# Design review: a minibinder against an IrrE N-terminal-like domain

A lone tryptophan, on a loop near the end of the target chain, marked one edge of this binding site. From there a largely hydrophobic helical surface stretched to another loop bearing a phenylalanine and acidic side chains. The target was an IrrE N-terminal-like domain-containing protein from Bacillales, and the binder was a 77-residue, four-helix miniprotein.

Target sequence: MMLPDKIKIAGVNYAVERAEELNNDPGDMGECIYQKALIRIKSNMAMDKQHQTFIHEMIHACIEEAGFGEQDEDFVNRVSIILHQVLKDNDFAWLKSE

Starting binder: DEELLKKLVEKLEKGFEAAGPPAKEILEFLRNAHKEFKNEPIVLRAVAENANDPAAMAIQLFAVFHGLEMERKKREQ

The predicted pose of the binder on its target:
């Protein structure tokens, strides 16, 4: 399964790009650049790690675009791991059949 | 969209329960936040705007619940 090229968050179109190196330190796996509406995911990782990291950065973007002033990084990390598992292991194709 | 929110939360709860003990803290957060914030306009808007993408809906729901909980804790200090 591939990462999306873009995602809409609260009416803002975020670009999603895979990158060999991030603007931050090599220790980071992803980054979210709010002013550019851009999520960047380190490409030299296993796909499951790329998916986890995408969820992590998307949570940050969603919190920012909702106008909240603070985020708990430990919470975001924990949610991104477990939510990735839940979304991957369960069928959420209960969308309307219309 | 209260009904869609309820359906999403129920599906997530079942998923977290099946994931076992590592998901316990997240499951408790989800249940408490849903009980506390289910009528908040920002929560209902997040659900309605993502009706066609359940994964995006779940992600945005957790982000909004987290933000609301952080604001509540700040206010209670």
């Amino acid at each position: 399964m591939m990462l999306p090229d873009k995602i809409k968050i609260a009416g803002v179109n975020y670009a999603v790009e895979r990158a060999e190196e991030l603007n931050n330190d090599p220790g980071d796996m992803g980054e979210c650049i709010y002013q550019k509406a851009l999520i960047r995911i380190k490409s030299n990782m296993a796909m499951d790690k790329q998916h986890q990291t995408f969820i992590h950065e998307m949570i940050h973007a969603c919190i920012e675009e909702a106008g909240f002033g603070e985020q708990d990084e430990d919470f975001v990390n924990r949610v991104s791991i477990i939510l990735h598992q839940v979304l991957k292991d369960n069928d959420f194709a209960w969308l309307k059949s219309e | 969209d209260e009904e869609l929110l309820k359906k999403l939360v129920e599906k997530l709860e079942k998923g977290f329960e099946a994931a076992g003990p590592p998901a316990k803290e997240i499951l408790e957060f989800l249940r408490n936040a849903h009980k506390e914030f289910k009528n908040e306009p920002i929560v209902l808007r997040a659900v309605a705007e993502n009706a066609n993408d359940p994964a995006a809906m779940a992600i945005q729901l957790f982000a909004v619940f987290h933000g609301l909980e952080m604001e509540r804790k700040k206010r209670e200090q």

Every structure here was predicted, and every effect reflects a computed assessment of the interface rather than a measurement.

At the start, binder helix 1 lay against target Ile82, Val86, Phe92 and Trp94, and helix 2 against target Phe75, Arg78, Val79 and Ile82. Helix 3 touched target Phe68, while helix 4 ran across the site from target Leu95 to Glu70.

Variant 1. Pro22→Arg/Ala55→Glu was predicted to bind better than the starting design. In the loop after binder helix 1, proline had only grazed target Ile82, whereas arginine packed against it and hydrogen-bonded to target Gln85. A long aliphatic stem with a polar tip suits such mixed surroundings. On helix 4, Glu55 kept alanine's contact with target Leu87. Neither substitution was tested alone, and both were carried forward.

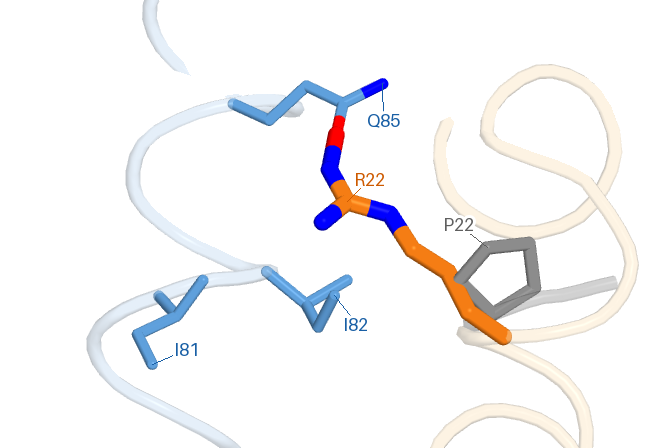
Pro22→Arg beside target Ile81, Ile82 and Gln85, with the old side chain in gray, the new one in orange and target residues in blue. Dashes in these pictures mark polar contacts in a single prediction; the description keeps to bonds found in a majority of the models.

Variant 2. Pro54→Lys/Gln60→Trp/His66→Ile/Leu68→His was expected to be a far weaker binder than the best design so far. Along helix 4, Pro54 had met target Phe92 and Leu95, Gln60 target Cys62, and Leu68 target Phe68. Binder His66 had rested on target Phe75 and hydrogen-bonded to the backbone of target Asp72, a bond that an isoleucine side chain cannot make. The variant could not be placed reliably on the target, so its contacts were unknown.

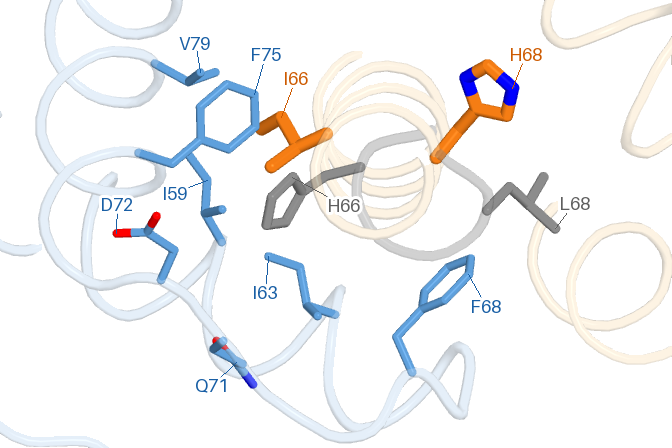
His66→Ile/Leu68→His with target Ile59, Ile63, Phe68, Asp72 and Phe75.

Variant 3. With Ala19→Leu/Val64→Ile, predicted binding was stronger. On helix 1, leucine's extra length let it lie against target Gln85, which alanine had scarcely reached. Ile64 on helix 4, like valine, only skimmed target Phe68. Elsewhere, binder Gln60 gained a hydrogen bond to the backbone of target Lys8 and contact with target Met58, so some of the benefit may have been indirect. Both substitutions were kept.

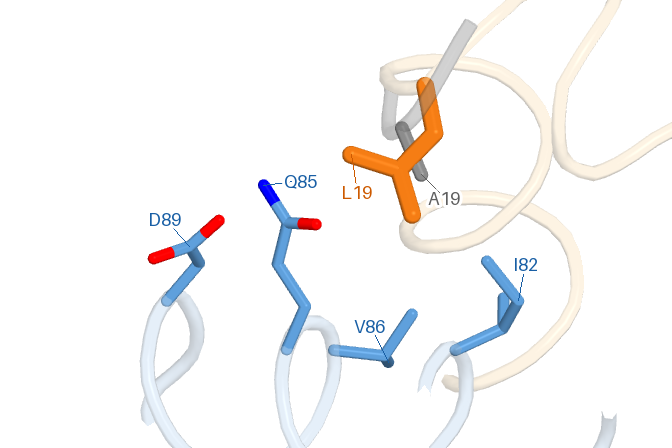
Ala19→Leu near target Ile82, Gln85, Val86 and Asp89.

Variant 4. Asp53→Glu/Ala56→Ile/Ala58→Met/Gly67→Glu was predicted to bind far worse. Loop residue Glu53 found no stable partner, but the helix 4 substitutions all added packing: Ile56 with target Ile7 and Met58, binder Met58 with target Leu87 and Phe92, and Glu67 with target Ile63 and Phe68. Helices 1 and 2 lost some contacts. The added bulk may have shifted the binder, and a carboxylate among hydrophobic side chains was probably costly.

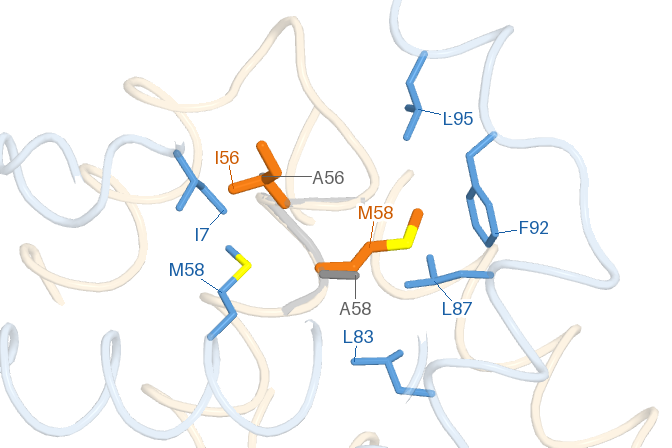
Ala56→Ile/Ala58→Met with target Ile7, Met58, Leu87 and Phe92.

Variant 5. Leu12→Phe/Ala51→Lys weakened predicted binding. On helix 1, Leu12 had leaned on target Phe92, and phenylalanine additionally reached target Leu83, Val86 and Leu87. Binder loop position 51 stayed at the fringe of target Lys96. However, binder Phe16, Ile42 and His66 lost contact with target Leu83, Phe68 and Gln71, respectively, suggesting that the ring was accommodated at the expense of the wider fit.

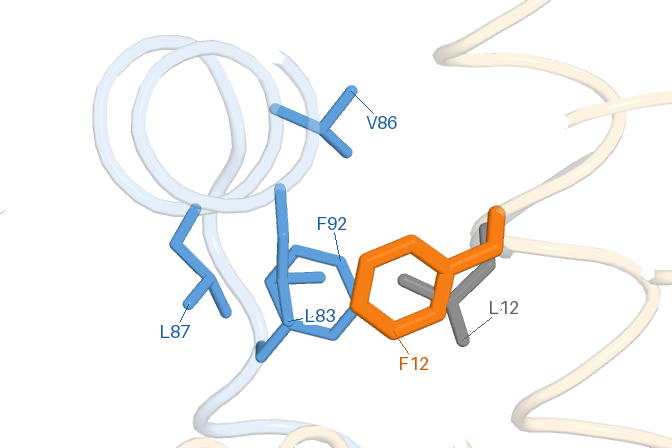
Leu12→Phe among target Leu83, Val86, Leu87 and Phe92.

Variant 6. For Lys7→Leu/Ala23→Thr/Gly67→Ala/Glu71→Lys, predicted binding was much weaker. Leu7 on helix 1 still met target Trp94, and Lys71 on helix 4 still met target Phe68. Loop residue Thr23 and helix 4 residue Ala67 made fuller contact with target Ile82 and Phe68, respectively, while binder Ile42 lost Phe68. Even a methyl group at position 67 may have crowded that corner, but the contacts did not clearly explain so large a drop.

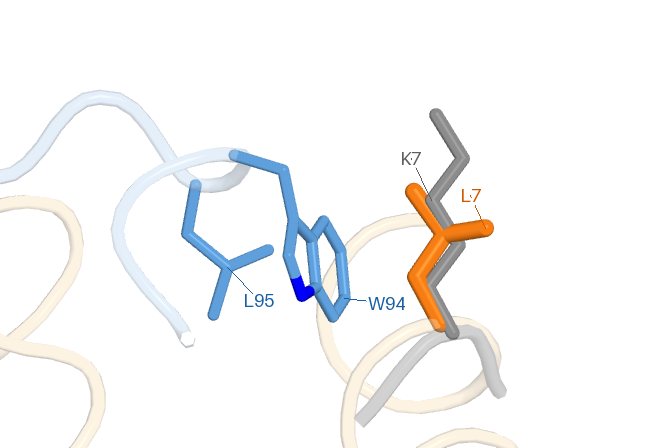
Lys7→Leu beside target Trp94 and Leu95.

Variant 7. Leu19→Ala/Ile26→Pro/His34→Tyr/Ala63→Gly was expected to be a weaker binder. Ala19 gave up the packing on target Gln85, and binder Arg22 lost its hydrogen bond there. Ile26 on helix 2 had covered target Arg78, Val79 and Ile82, whereas proline only brushed Ile82. Gly63 on helix 4 lost alanine's close fit against target Ile59 and Cys62. Binder position 34 made no lasting contact either way. Proline and glycine may also have destabilized their helices.

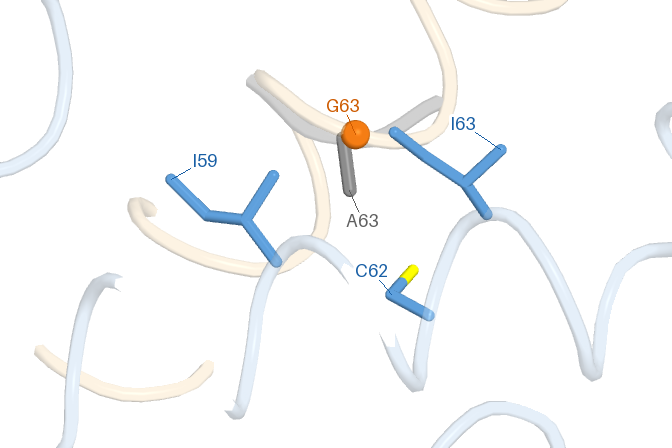
Ala63→Gly with target Ile59, Cys62 and Ile63.

Variant 8. Gly15→Ala/Leu44→Lys/Ala46→Leu/Arg72→Lys was predicted to bind better than the best design so far. On helix 1, alanine set a methyl group against target Val86, which glycine had hardly touched, and alanine also generally favors a helix. The other substitutions, on helices 3 and 4, had no persistent target contact before or after. Binder Ile59 gained packing with target Leu83 and Leu87. Ala15 offered a direct explanation but was not isolated, and all four were carried forward.

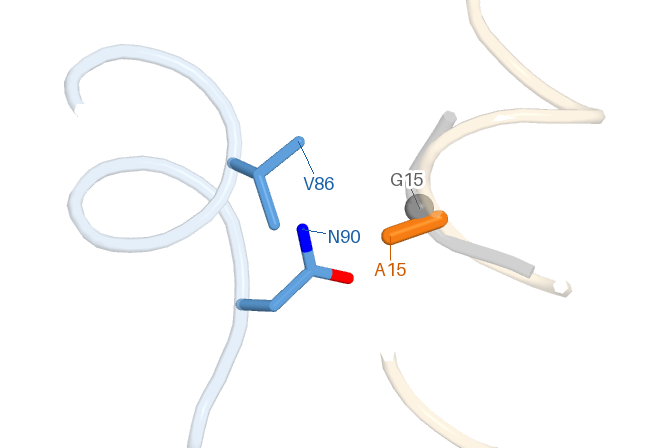
Gly15→Ala near target Val86 and Asn90.

Variant 9. Leu12→Ala/Asn52→Ile made predicted binding far weaker. Alanine largely surrendered leucine's contact with target Phe92, while loop residue 52 went from no stable contact to a glancing one with target Lys96. The distant salt bridge between binder Lys74 and target Glu70 also disappeared. Together with variant 5, this suggested that leucine was about the size that position 12 could best use.

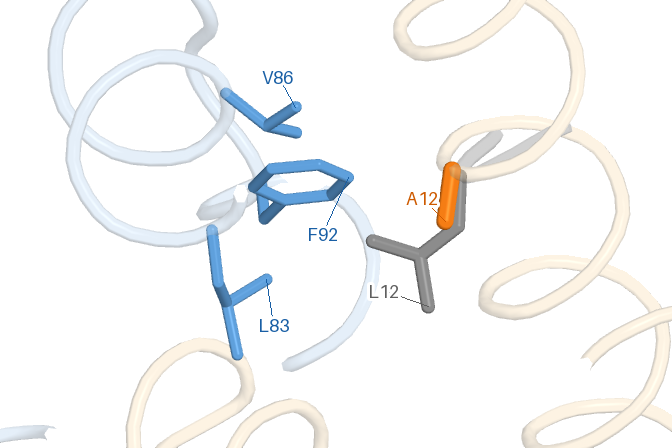
Leu12→Ala with target Leu83, Val86 and Phe92.

Variant 10. Phe16→Leu/Arg22→Glu/Ala63→Leu/Leu68→Tyr was expected to be a much weaker binder. No dependable bound arrangement emerged. Previously, binder Phe16 had covered target Ile82 and Val86, Arg22 had bonded to target Gln85, and Leu68 had met target Phe68. Binder Ala63 had already fitted against target Ile59 and Cys62, so leucine may have lacked room, although any of the substitutions could have contributed.

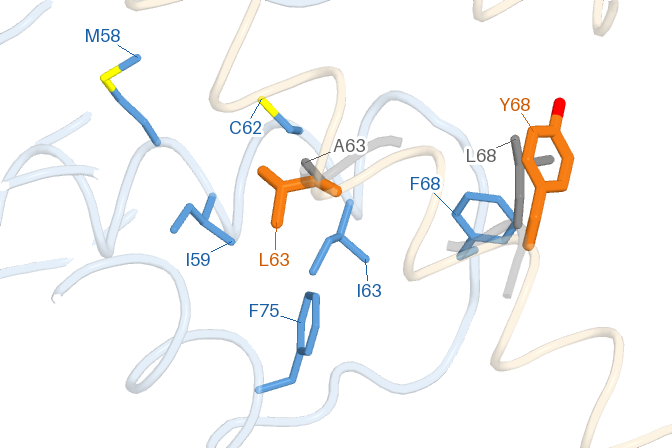
Ala63→Leu/Leu68→Tyr with target Ile59, Cys62, Ile63, Phe68 and Phe75.

Variant 11. Phe16→Met/Asn52→Gln left predicted binding about the same. On helix 1, flexible, hydrophobic methionine covered target Ile82 and Val86 as phenylalanine had, implying that an aromatic ring was not essential. Gln52 in the binder loop remained without a steady partner. The variant was not adopted.

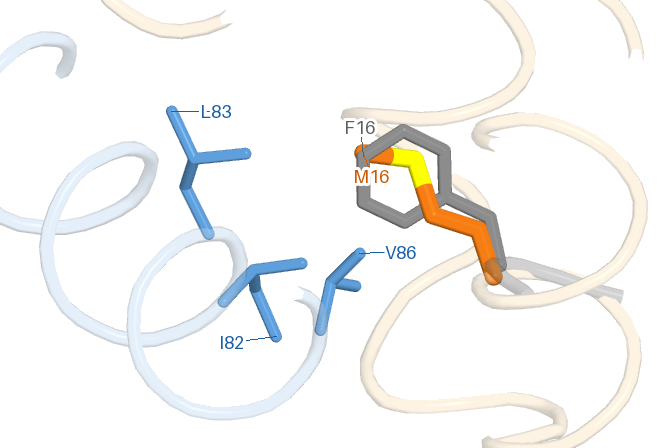
Phe16→Met beside target Ile82, Leu83 and Val86.

Variant 12. Phe16→Ala/Ile59→Leu was predicted to bind far worse. Ala16 lost target Ile82 and scarcely reached Val86. On helix 4, Leu59 retained isoleucine's partners, target Ile55, Met58, Leu83 and Leu87, but neighboring Gln60 lost its packing with target Ile9 and Met58 and its hydrogen bond to the backbone of target Ala10. A gap at position 16, altered branching at 59, or both could have been responsible.

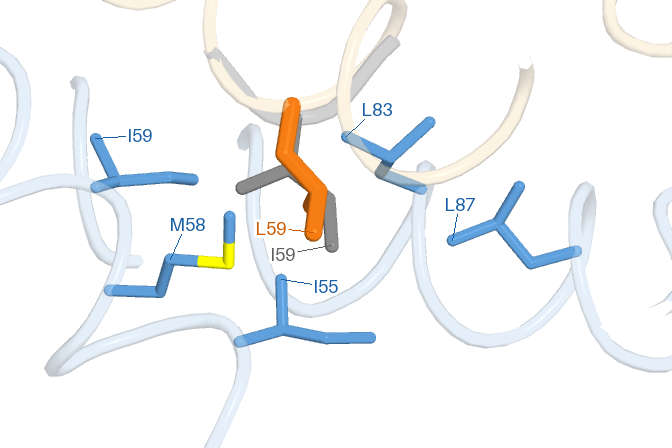
Binder Ile59→Leu among target Ile55, Met58, Ile59, Leu83 and Leu87.

Variant 13. With Phe62→Glu/Gly67→Glu, predicted binding was far weaker. On helix 4, Phe62 had nestled against target Val79 and Leu83, and Gly67 had lain at the edge of target Phe68. The new complex was too uncertain for contacts to be assigned. Replacing a large hydrophobic ring and presenting charges to a nonpolar surface were plausible causes, since carboxylates are costly to remove from water.

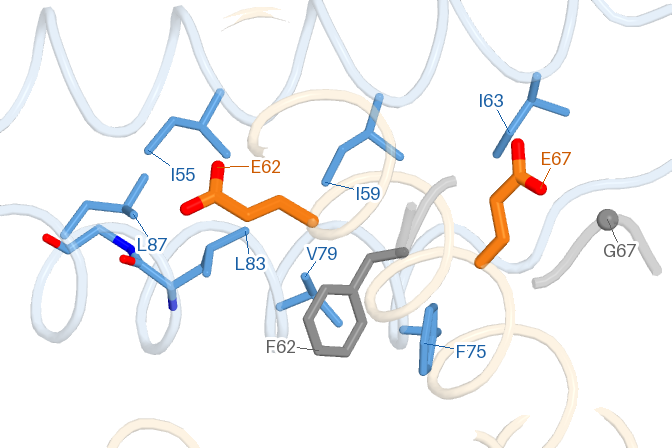
Phe62→Glu/Gly67→Glu, overlaid on the earlier design's pose, with target Ile59, Ile63, Phe75, Val79 and Leu83.

Variant 14. Leu12→Val/Ile26→Val/Pro54→Met/Ala56→Phe was expected to be a far weaker binder. Val12 no longer held target Phe92, consistent with a need for leucine's reach, and Val26 exchanged target Ile82 for Arg78. At the start of helix 4, methionine kept target Phe92 but lost proline's contacts with Trp94 and Leu95. Binder Phe56 added packing against target Ile7, Phe54 and Met58, which evidently did not compensate.

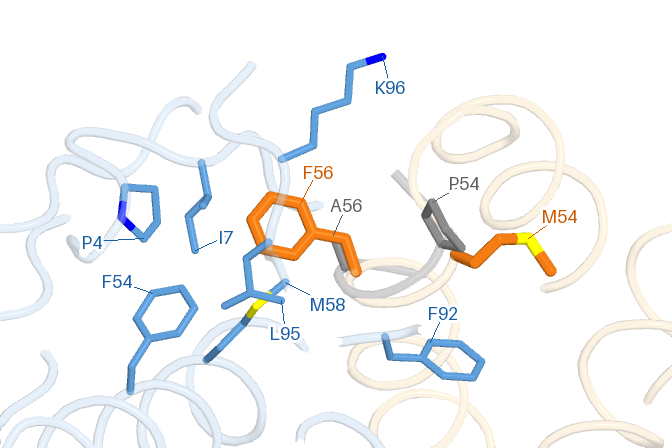
Pro54→Met/Ala56→Phe with target Ile7, Phe54, Met58, Phe92 and Leu95.

Variant 15. Glu49→Asp/Gln60→Arg was predicted to bind about as well as the best design so far. On helix 3, aspartate lost only marginal contacts with target Ala10 and Gly11. Arg60 on helix 4 kept the hydrogen bond to the backbone of target Lys8 and the packing on target Met58 and Cys62. It lost glutamine's contacts with target Ile9 and Ala10, which thus seemed dispensable here. Neither substitution was retained.

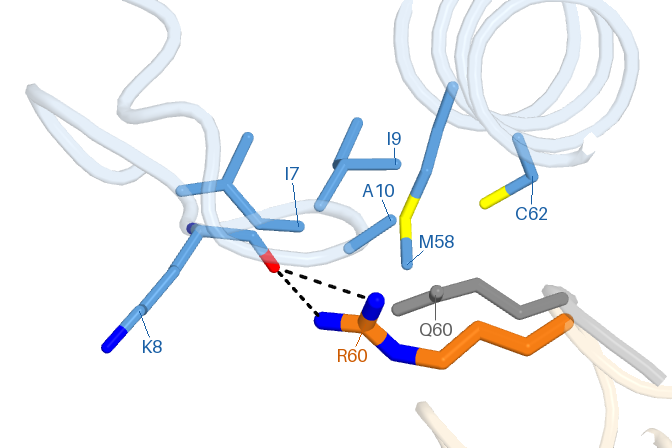
Gln60→Arg near target Lys8, Ile9, Ala10, Met58 and Cys62.

Variant 16. After Glu25→Phe/Pro54→Val, predicted binding was essentially unchanged. On helix 2, phenylalanine traded glutamate's salt bridge with target Arg78 for packing against Arg78 and Ile82. Binder Val54 held target Phe92 and Leu95 but not Trp94. Both substitutions may have been tolerated, or their effects may have cancelled. They were not carried forward.

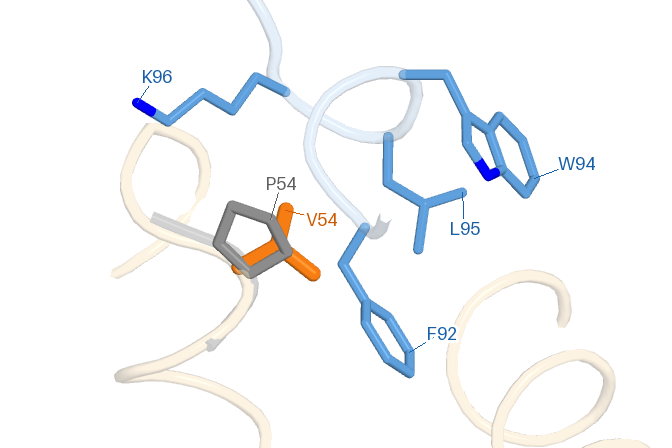
Pro54→Val beside target Phe92, Trp94, Leu95 and Lys96.

The best design overall was variant 8, which had accumulated Gly15→Ala/Ala19→Leu/Pro22→Arg/Leu44→Lys/Ala46→Leu/Ala55→Glu/Val64→Ile/Arg72→Lys. It was predicted to bind far better than the starting design, and its interface was modelled with confidence.

Final binder: DEELLKKLVEKLEKAFEALGPRAKEILEFLRNAHKEFKNEPIVKRLVAENANDPEAMAIQLFAIFHGLEMEKKKREQ

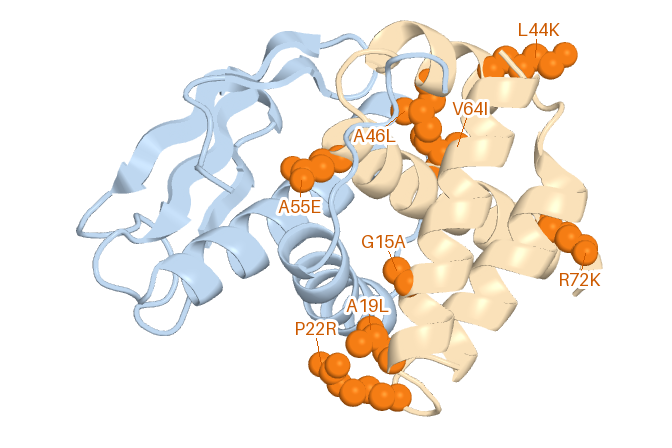
The whole final complex, with the target in pale blue, the binder in pale orange and side chains that differ from the start as orange spheres.

The predictions favored a closely fitted hydrophobic face with polar contacts around its rim. Binder helix 4 carried the center: Ile59 against target Ile55, Met58, Leu83 and Leu87, Phe62 against target Val79 and Leu83, a small Ala63 against target Ile59 and Cys62, and Leu68 against target Phe68. On helix 1, they favored leucine at 12 for target Phe92 and a large hydrophobic residue at 16, phenylalanine or methionine, for target Ile82 and Val86. Binder Ile26 extended this face along helix 2, and proline or valine at 54 suited the tryptophan's loop.

At the rim, binder Lys11, Gln60 and His66 hydrogen-bonded to the target backbone, and Glu25 and Lys74 formed salt bridges, although Glu25 and Gln60 appeared replaceable. Predicted gains accompanied added contact with target Ile82, Gln85 and Val86 through binder Ala15, Leu19 and Arg22. The predictions disfavored variants that shrank binder positions 12 or 26, cut 16 back to alanine, resized Ala63, replaced Gly67, added bulk at 56 or 58, or put charge at 62. Because substitutions always came in groups, these preferences remained inferences, but extra packing repeatedly failed to improve predicted binding when established contacts were lost with it.